# Design review: a nanobody against a putative lumazine-binding protein

The target is a putative lumazine-binding protein from Palleronia, possibly a single domain of it.

Target sequence: MGAEDAARATLEQFIDATARRDLSLMRSLFHADAAFSGRLGQREVVGSIYPFFDHLAQNEVYSTYAARIVALSAAPGCAGARLEQRELFGATWDTFLHLRDGPEGWQITAMLSCPRA

Starting nanobody, numbered sequentially along the chain: QVQLQESGGGLVQAGGSLRLSCAASERISRFNSMGWFRQGPGKEREFAAAILSAGDRTYYADSVKGRFTISRDNDKNTVYLQMNSLKPDDTAVYYCAANYWYSLTLALLLSFYEYWGQGTQVTVSS

Predicted starting complex, target first:
């Protein structure tokens, strides 16, 4: 399985975990020291991933949620992606993800969430 | 530009089987779902089957459930529709379709199909 295919599979799991609010799967997709930046509710966050996990745990994801991979660029062991996520926490988002292949497989190491006006 | 090409249609007697294939101009792993639709004589196009890339989840119209099986082979870059126990009412042009959107709601997912093949004729004689 090439890097692009492996990264895409991880991104598909991220989308599915979002849609189902599967917190266990979601946490498993991220490196333990993954970073987050962007909007969570009314505030801007720059720090660890854990506020995002808390936000997903505290907010509904409705059956109208839809997502797609807008762009994916992969190199050996590394990838970057831009997703469009609709009907999530009351908004549409551009979500940027960095992924790396490591000892435990491919994991997300950084997430940037930007609401569309 | 995404291009989809169906093959495998033809004439078959009632009770028989056919397998349709859909080849894509790009890797099918890039689509979040692919599906088959059909349009019979004098009828509107209707959903037959769909497969999502995530978990290979499948959906079927009630009229084909148990008789049709959708599958995909990423290595061969092809989606298949295995049609068994064919009936004259299955006579239709069968269209392959694809989209990049993920949704858990079938109705919403079906509204997202934006790439379509030219169709392949299936005729089931009595």
């Amino acid at each position: 399985m090439g890097a692009e295919d492996a990264a895409r599979a991880t991104l598909e799991q991220f989308i599915d975990a979002t849609a189902r609010r599967d917190l266990s799967l979601m946490r498993s997709l991220f490196h333990a020291d993954a970073a987050f930046s962007g909007r969570l509710g009314q505030r801007e966050v720059v720090g660890s991933i854990y506020p995002f996990f808390d936000h997903l745990a505290q907010n509904e994801v409705y059956s109208t949620y839809a997502a797609r991979i807008v762009a994916l660029s992969a190199a050996p062991g590394c990838a970057g992606a831009r997703l469009e996520q609709r009907e999530l926490f009351g908004a549409t988002w551009d979500t940027f993800l960095h992924l790396r292949d490591g000892p435990e497989g491919w994991q997300i190491t950084a997430m940037l969430s930007c609401p569309r006006a | 530009q995404v291009q989809l090409q169906e093959s495998g249609g033809g004439l078959v007697q009632a009770g028989g089987s056919l397998r349709l294939s859909c080849a894509a101009s790009e890797r099918i792993s890039r689509f979040n779902s692919m599906g088959w639709f059909r349009q019979g004589p004098g009828k509107e196009r209707e959903f037959a089957a769909a497969i999502l890339s995530a978990g290979d989840r499948t959906y079927y119209a009630d009229s084909v459930k148990g008789r049709f099986t959708i599958s995909r082979d990423n290595d061969k870059n092809t989606v298949y529709l295995q049609m068994n126990s064919l009936k004259p009412d299955d006579t239709a042009v069968y269209y392959c379709a694809a989209n990049y959107w993920y949704s858990l709601t079938l109705a919403l997912l079906l509204s997202f199909y934006e790439y379509w093949g030219q169709g392949t004729q299936v005729t089931v004689s009595s």

All structures and binding effects here are computed, not measured, and may be mistaken.

## 1. Serine 103 to asparagine and leucine 104 to phenylalanine

In the binder's CDR3, Ser103 grazes target Ser63 and Tyr65, while Leu104 rests against target Ala19 and Arg20. The double mutant's affinity probably sinks below that of the starting design, which remains the current lead.

Asn103 hydrogen-bonds to the target backbone from Ser63 to Tyr65, but Phe104 keeps only Ala19. Binder Arg30 also loses target Glu4 and Arg8, and binder Tyr102 stops packing on target Asp16. The larger side chains may unseat the binder, though neither can be blamed alone.

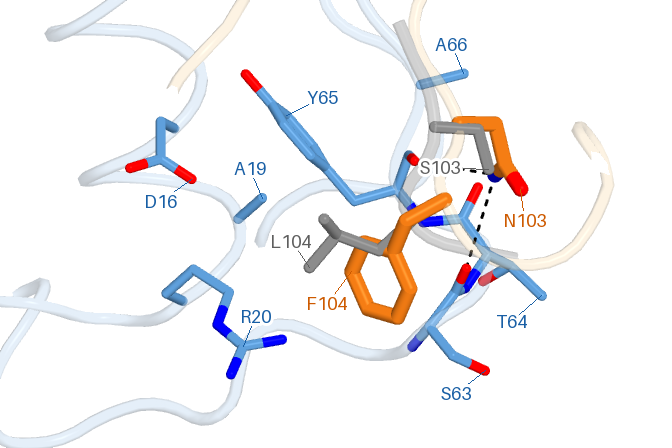
Serine 103 to asparagine and leucine 104 to phenylalanine near target Ala19, Arg20 and Ser63 to Tyr65, with old side chains gray, new ones orange and target residues blue. The close-ups each come from a single predicted structure, whose polar contacts are dashed; the description keeps to bonds found in a majority of the models.

## 2. Arginine 30 to glutamate and leucine 109 to lysine

Arg30 in CDR1 forms a salt bridge with target Glu4 but also lies against the like-charged target Arg8. Leu109 in CDR3 has no lasting contact. The predicted outcome for binding is an improvement, and this mutant becomes the current lead.

Glu30 only brushes Arg8, and Lys109 stays off the target. Binder Ser103 gains a hydrogen bond to the backbone of target Tyr65 and packs on Ala66, which binder Phe112 releases. Binder Ser53 trades its hydrogen bond with target Glu12 for packing. Relief of repulsion at Arg8 is a plausible cause, but the swaps are not tested separately.

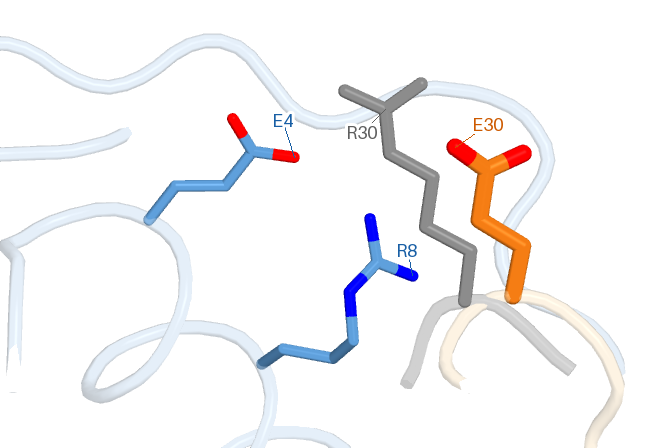
Arginine 30 to glutamate, with target Glu4 and Arg8.

## 3. Serine 53 to arginine and arginine 57 to aspartate

In CDR2, Ser53 packs on target Glu12. Arg57 pairs with target Asp16 and presses against the like-charged target Arg20. If both swaps are applied, binding is expected to go down, so neither is kept.

Arg53 forms a salt bridge with Glu12 and Asp57 forms one with Arg20, while binder Leu104 gains packing on Arg20. However, Asp57 now sits near Asp16, so the charge conflict has only moved. That conflict or the extra bulk at 53 could outweigh the new pairings.

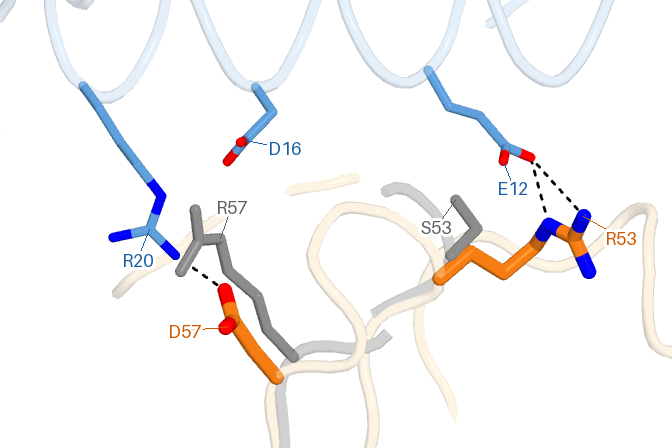
Serine 53 to arginine and arginine 57 to aspartate, with target Glu12, Asp16 and Arg20.

## 4. Glycine 55 to arginine

Gly55 in CDR2 makes no steady contact with the target. If arginine is introduced here, binding is predicted to improve, and the mutant takes over as the current lead.

Arg55 hydrogen-bonds to target Gln13, and binder Leu104 picks up packing on target Arg20. A long polar side chain apparently reaches surface that glycine cannot, and its positive charge may suit this acidic stretch of helix.

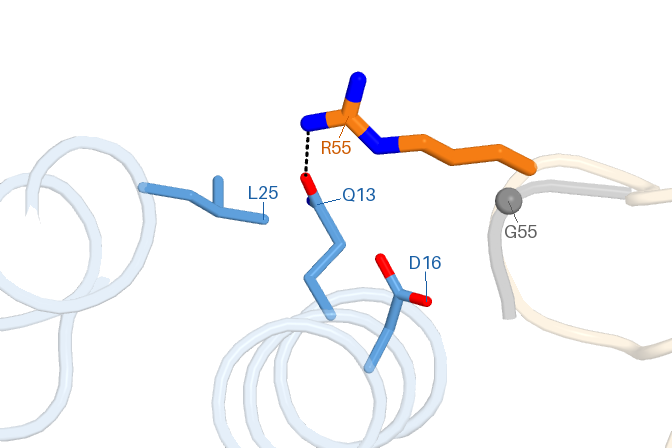
Glycine 55 to arginine, with target Gln13, Asp16 and Leu25.

## 5. Leucine 104 to valine

Binder Leu104 lies against Ala19 and Arg20 of the target helix. In the prediction, this swap hurts binding badly, and leucine stays.

Val104 loses the helix and merely skims target Ser63 and Tyr65. Valine is shorter and branches next to the backbone, so it probably cannot reach. Since phenylalanine also lacks the Arg20 contact, leucine's shape seems to matter beyond its hydrophobicity.

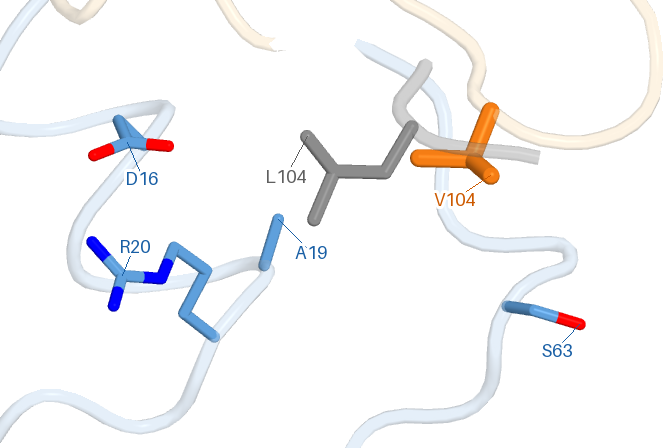
Leucine 104 to valine, with target Asp16, Ala19, Arg20 and Ser63.

## 6. Tyrosine 102 to methionine

Tyr102 in CDR3 packs on target Ile15 and Asp16, hydrogen-bonds to Asp16, and makes a backbone-to-backbone hydrogen bond with target Ala67. Given methionine here, modelled binding drops steeply, and the swap is discarded.

Met102 keeps the packing and the backbone bond but cannot donate a side-chain hydrogen bond to Asp16. Binder Ser53 regains its bond to target Glu12 without making up the loss. Tyrosine's hydroxyl, held in place by a rigid ring, is probably what is missing.

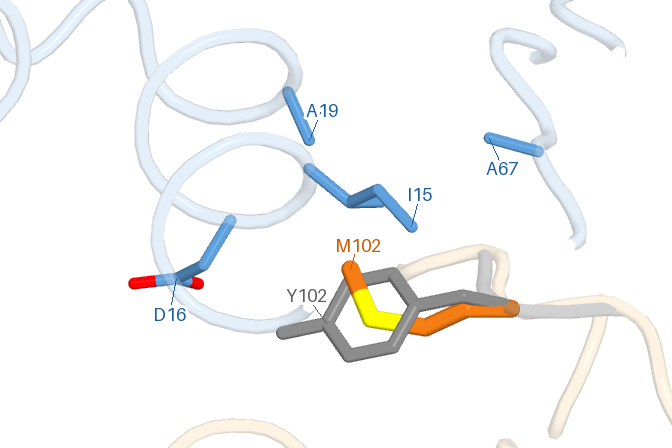
Tyrosine 102 to methionine, with target Ile15, Asp16, Ala19 and Ala67.

## 7. Arginine 27 to tyrosine and tryptophan 101 to valine

Arg27 in CDR1 forms a salt bridge with target Asp5. Trp101 in CDR3 spreads over target Ala66, Ala67, Arg68, Glu84 and Arg86. This mutant's affinity probably falls far below the current lead's, and both swaps are dropped.

Tyr27 finds no steady partner, and Val101 loses Ala67 and Glu84, although binder Tyr100 now packs on Arg68. Valine seems too small to cover these strands, but the lost salt bridge may also contribute.

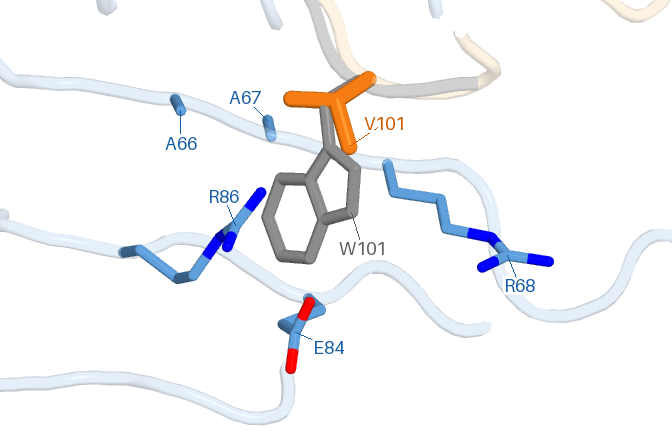
Tryptophan 101 to valine, with target Ala66, Ala67, Arg68, Glu84 and Arg86.

## 8. Threonine 105 to serine

Thr105 in CDR3 packs on target Ser63 and hydrogen-bonds to its backbone. The computed outcome for binding is essentially no change, so the current lead stands.

Ser105 keeps both interactions and adds a backbone-to-backbone bond with Ser63, while binder Leu104 slips off target Arg20. The two residues share a small hydroxyl side chain, and threonine's methyl group appears dispensable.

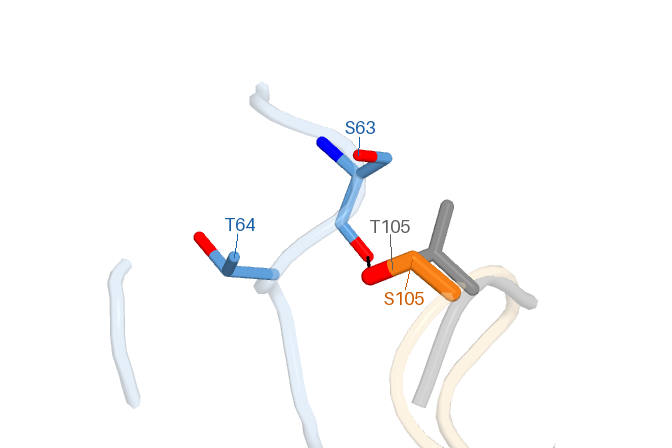
Threonine 105 to serine, with target Ser63 and Thr64.

## 9. Tyrosine 102 to histidine

Binder Tyr102 links Ile15 and Asp16 on the target helix with Ala67 on the strand. If histidine replaces it, binding is expected to go down sharply, so tyrosine is retained.

His102 holds Ile15 and the backbone bond to Ala67 but loses Asp16 altogether. Binder Ser53 shifts from packing on target Glu12 to hydrogen bonding. Histidine is aromatic and can donate a hydrogen bond, yet it is probably too short to deliver one to Asp16.

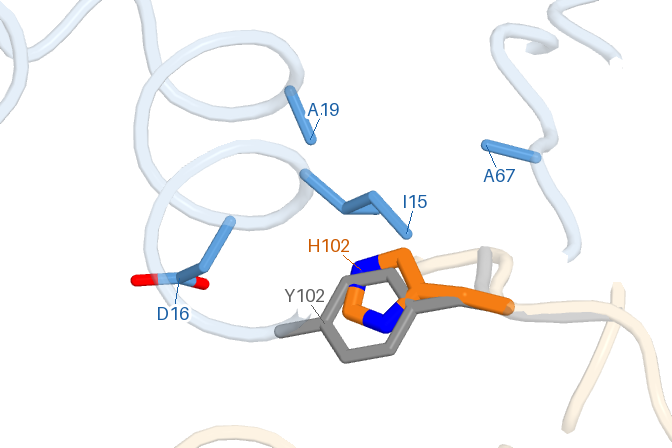
Tyrosine 102 to histidine, with target Ile15, Asp16, Ala19 and Ala67.

## 10. Serine 53 to histidine and threonine 105 to glutamine

Binder Ser53 rests on target Glu12, and binder Thr105 packs on target Ser63 and bonds to its backbone. With both swaps introduced, binding is predicted to weaken greatly, and the mutant is set aside.

His53 hardly meets Glu12. Gln105 still packs on Ser63, but its hydrogen bond is no longer to the backbone. Binder Arg55 and Tyr102 gain packing on target Leu25 and Ala19 respectively, while binder Leu104 loses target Arg20. Either larger residue might push the loops out of position.

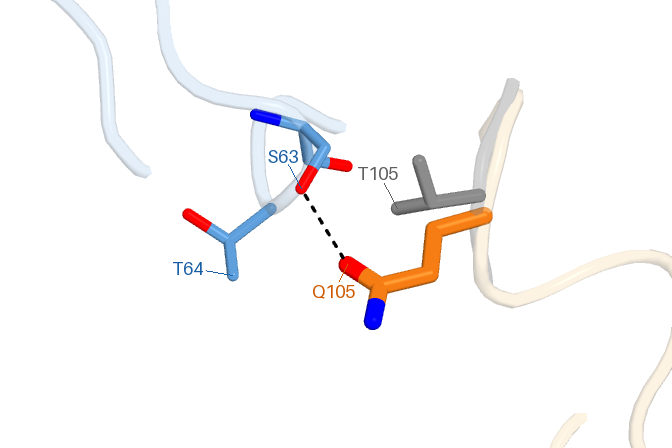
Threonine 105 to glutamine, with target Ser63 and Thr64.

## 11. Serine 103 to glycine

Binder Ser103 hydrogen-bonds to the backbone of target Tyr65 and packs on Ala66. In the model, this swap neither helps nor hurts binding appreciably, and it is not carried forward.

Gly103 only grazes Tyr65, and binder Thr105 loses its hold on target Ser63, while binder Leu106 settles on target Thr64. The new packing may offset the losses, or these hydrogen bonds may be worth little because water can replace them.

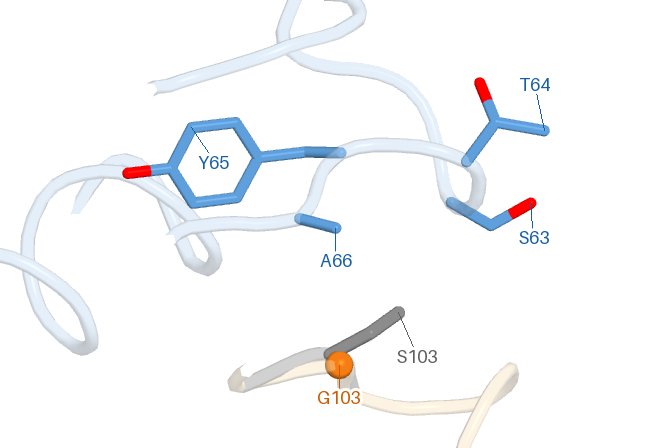
Serine 103 to glycine, with target Ser63 to Ala66.

## 12. Tyrosine 102 to glutamine

Here again the swap removes the binder ring that packs on target Ile15 and the hydroxyl that meets target Asp16. Predicted binding drops heavily, and the current lead is unchanged.

The mutant's modelled placement is too uncertain for its contacts to be read. Taken with methionine and histidine, glutamine suggests that this site needs tyrosine's combination of ring, reach and hydrogen-bond donor.

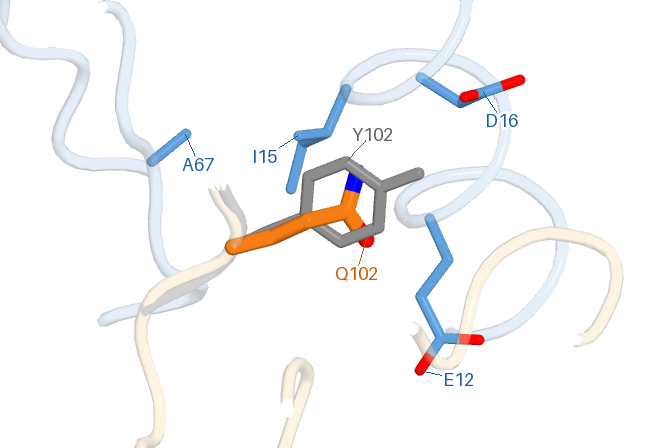
Tyrosine 102 to glutamine, with target Glu12, Ile15, Asp16 and Ala67.

## 13. Tryptophan 101 to methionine

Binder Trp101 covers target Ala66 to Arg68 and extends to Glu84 and Arg86. The mutant's affinity probably sinks below the current lead's, so tryptophan stays.

Met101 retains most of that footprint, and binder Tyr100 again packs on Arg68. Like valine, however, methionine misses Glu84. A broad, flat ring likely covers these strands better than either aliphatic side chain.

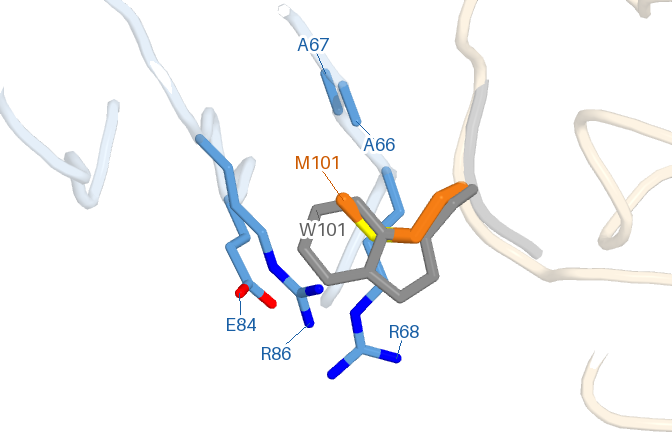
Tryptophan 101 to methionine, with target Ala66, Ala67, Arg68, Glu84 and Arg86.

## 14. Asparagine 32 to leucine

Asn32 in CDR1 lies loosely beside target Glu12, Arg68 and Ile69. The predicted outcome for binding is a large improvement, and this mutant becomes the current lead.

Leu32 packs on Glu12 and Ile69. Leucine is close to asparagine in size but nonpolar, so it probably buries Ile69 and the carbon chain of Glu12 without the cost of stripping water from an amide.

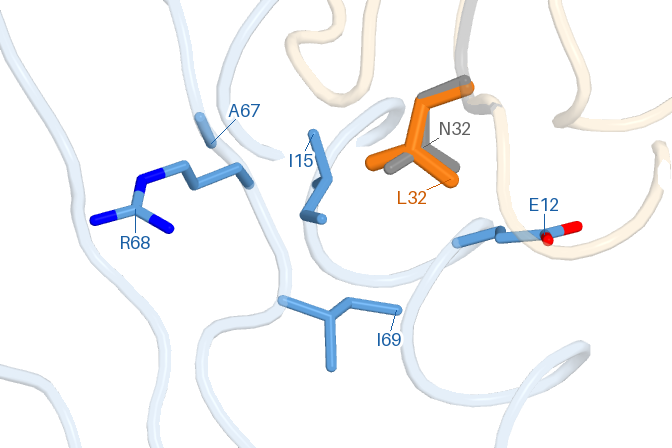
Asparagine 32 to leucine, with target Glu12, Ile15, Ala67, Arg68 and Ile69.

## 15. Serine 53 to glutamate

Binder Ser53 sits against target Glu12. If glutamate is placed here, binding is expected to go down, and serine is kept.

Glu53 still packs on Glu12 but brings like charges together, and binder Arg27 loses a salt bridge it has by now formed with target Glu4. Repulsion probably contributes. The arginine and histidine mutants also fare worse in the predictions, so space may be limited too, although each carries a second swap.

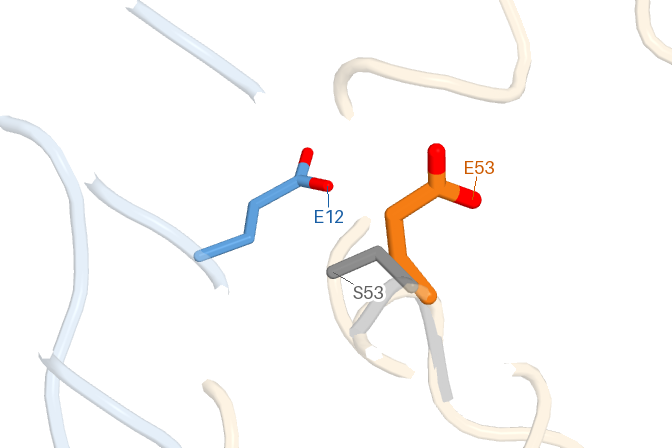
Serine 53 to glutamate, with target Glu12.

## 16. Leucine 32 to serine

Binder Leu32 packs on target Glu12 and Ile69. If serine is introduced, binding is predicted to weaken, so leucine remains.

Ser32 makes no lasting contact, and a restored hydrogen bond from binder Ser53 to Glu12 does not compensate. Both serine and asparagine trail leucine, which supports the idea that this site rewards nonpolar bulk.

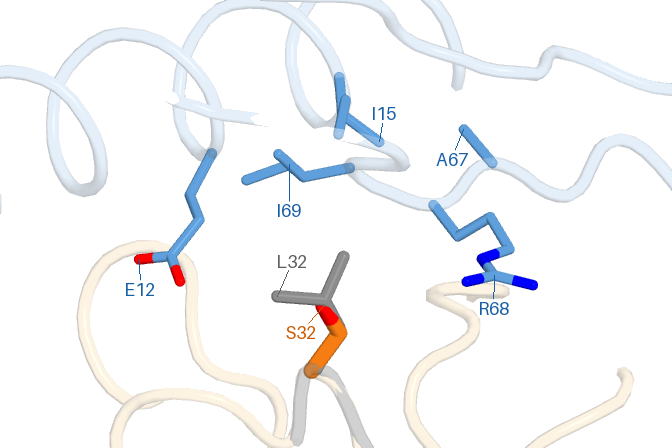
Leucine 32 to serine, with target Glu12, Ile15, Ala67, Arg68 and Ile69.

## 17. Leucine 106 to methionine

Leu106 in CDR3 makes only glancing contact with target Thr64. This swap hurts computed binding and is left out.

Met106 has no steady partner, and binder Arg27 again loses its salt bridge with target Glu4. These small contact changes do not clearly explain the result.

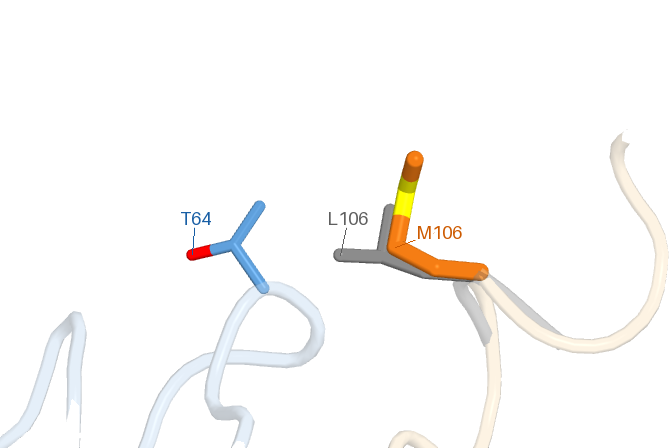
Leucine 106 to methionine, with target Thr64.

## 18. Arginine 27 to lysine

Binder Arg27 forms salt bridges with target Glu4 and Asp5. Given lysine here, predicted binding stays about level, and the current lead keeps its arginine.

Lys27 holds neither partner steadily. The bridges probably add little, as is common for charge pairs exposed to water, or lysine's charge may provide enough attraction from a distance.

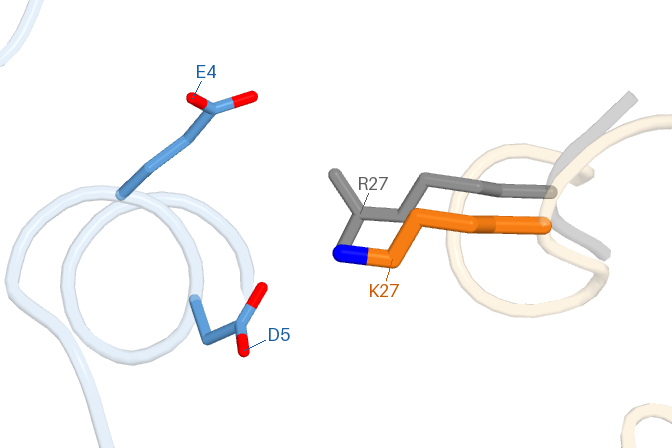
Arginine 27 to lysine, with target Glu4 and Asp5.

## The final design and what the target wants

The best design is mutant 14, which carries arginine 30 to glutamate, leucine 32 in place of asparagine, glycine 55 to arginine and leucine 109 to lysine. It is predicted to bind far better than the start, and its interface is modelled with confidence. The hydrogen bond from binder Arg55 to target Gln13 does not persist in this model, so the reason for that swap's benefit is uncertain.

Final sequence: QVQLQESGGGLVQAGGSLRLSCAASERISEFLSMGWFRQGPGKEREFAAAILSARDRTYYADSVKGRFTISRDNDKNTVYLQMNSLKPDDTAVYYCAANYWYSLTLALKLSFYEYWGQGTQVTVSS

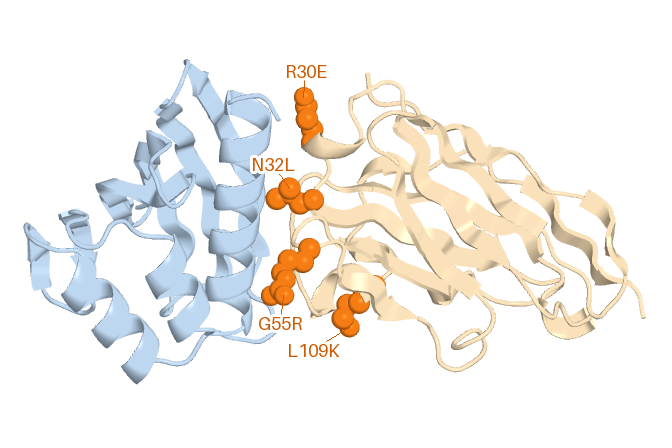
The whole final complex, with the target pale blue, the binder pale orange and the side chains that differ from the start as orange spheres.

The predictions favor an interface carried by the binder's Trp101, Tyr102, Leu104 and Leu32. Position 101 wants a broad aromatic ring over the target strands, reaching Glu84. Position 102 wants tyrosine, packing on target Ile15 and donating a hydrogen bond to Asp16. Leucine suits position 104, against target Ala19 and Arg20, and position 32, against target Glu12 and Ile69.

Around that core, they favor serine at binder position 53, arginine at 55, serine or threonine at 105 and leucine at 106. Glutamate 30 and lysine 109 are supported only as a pair. Glycine at 103 and lysine at 27 are tolerated.

The predictions argue against shrinking the core side chains, putting a polar residue at 32 or placing an acid beside target Glu12. They also discourage choosing a swap just for an added salt bridge or hydrogen bond, since several mutants gain one and are still predicted to bind less well.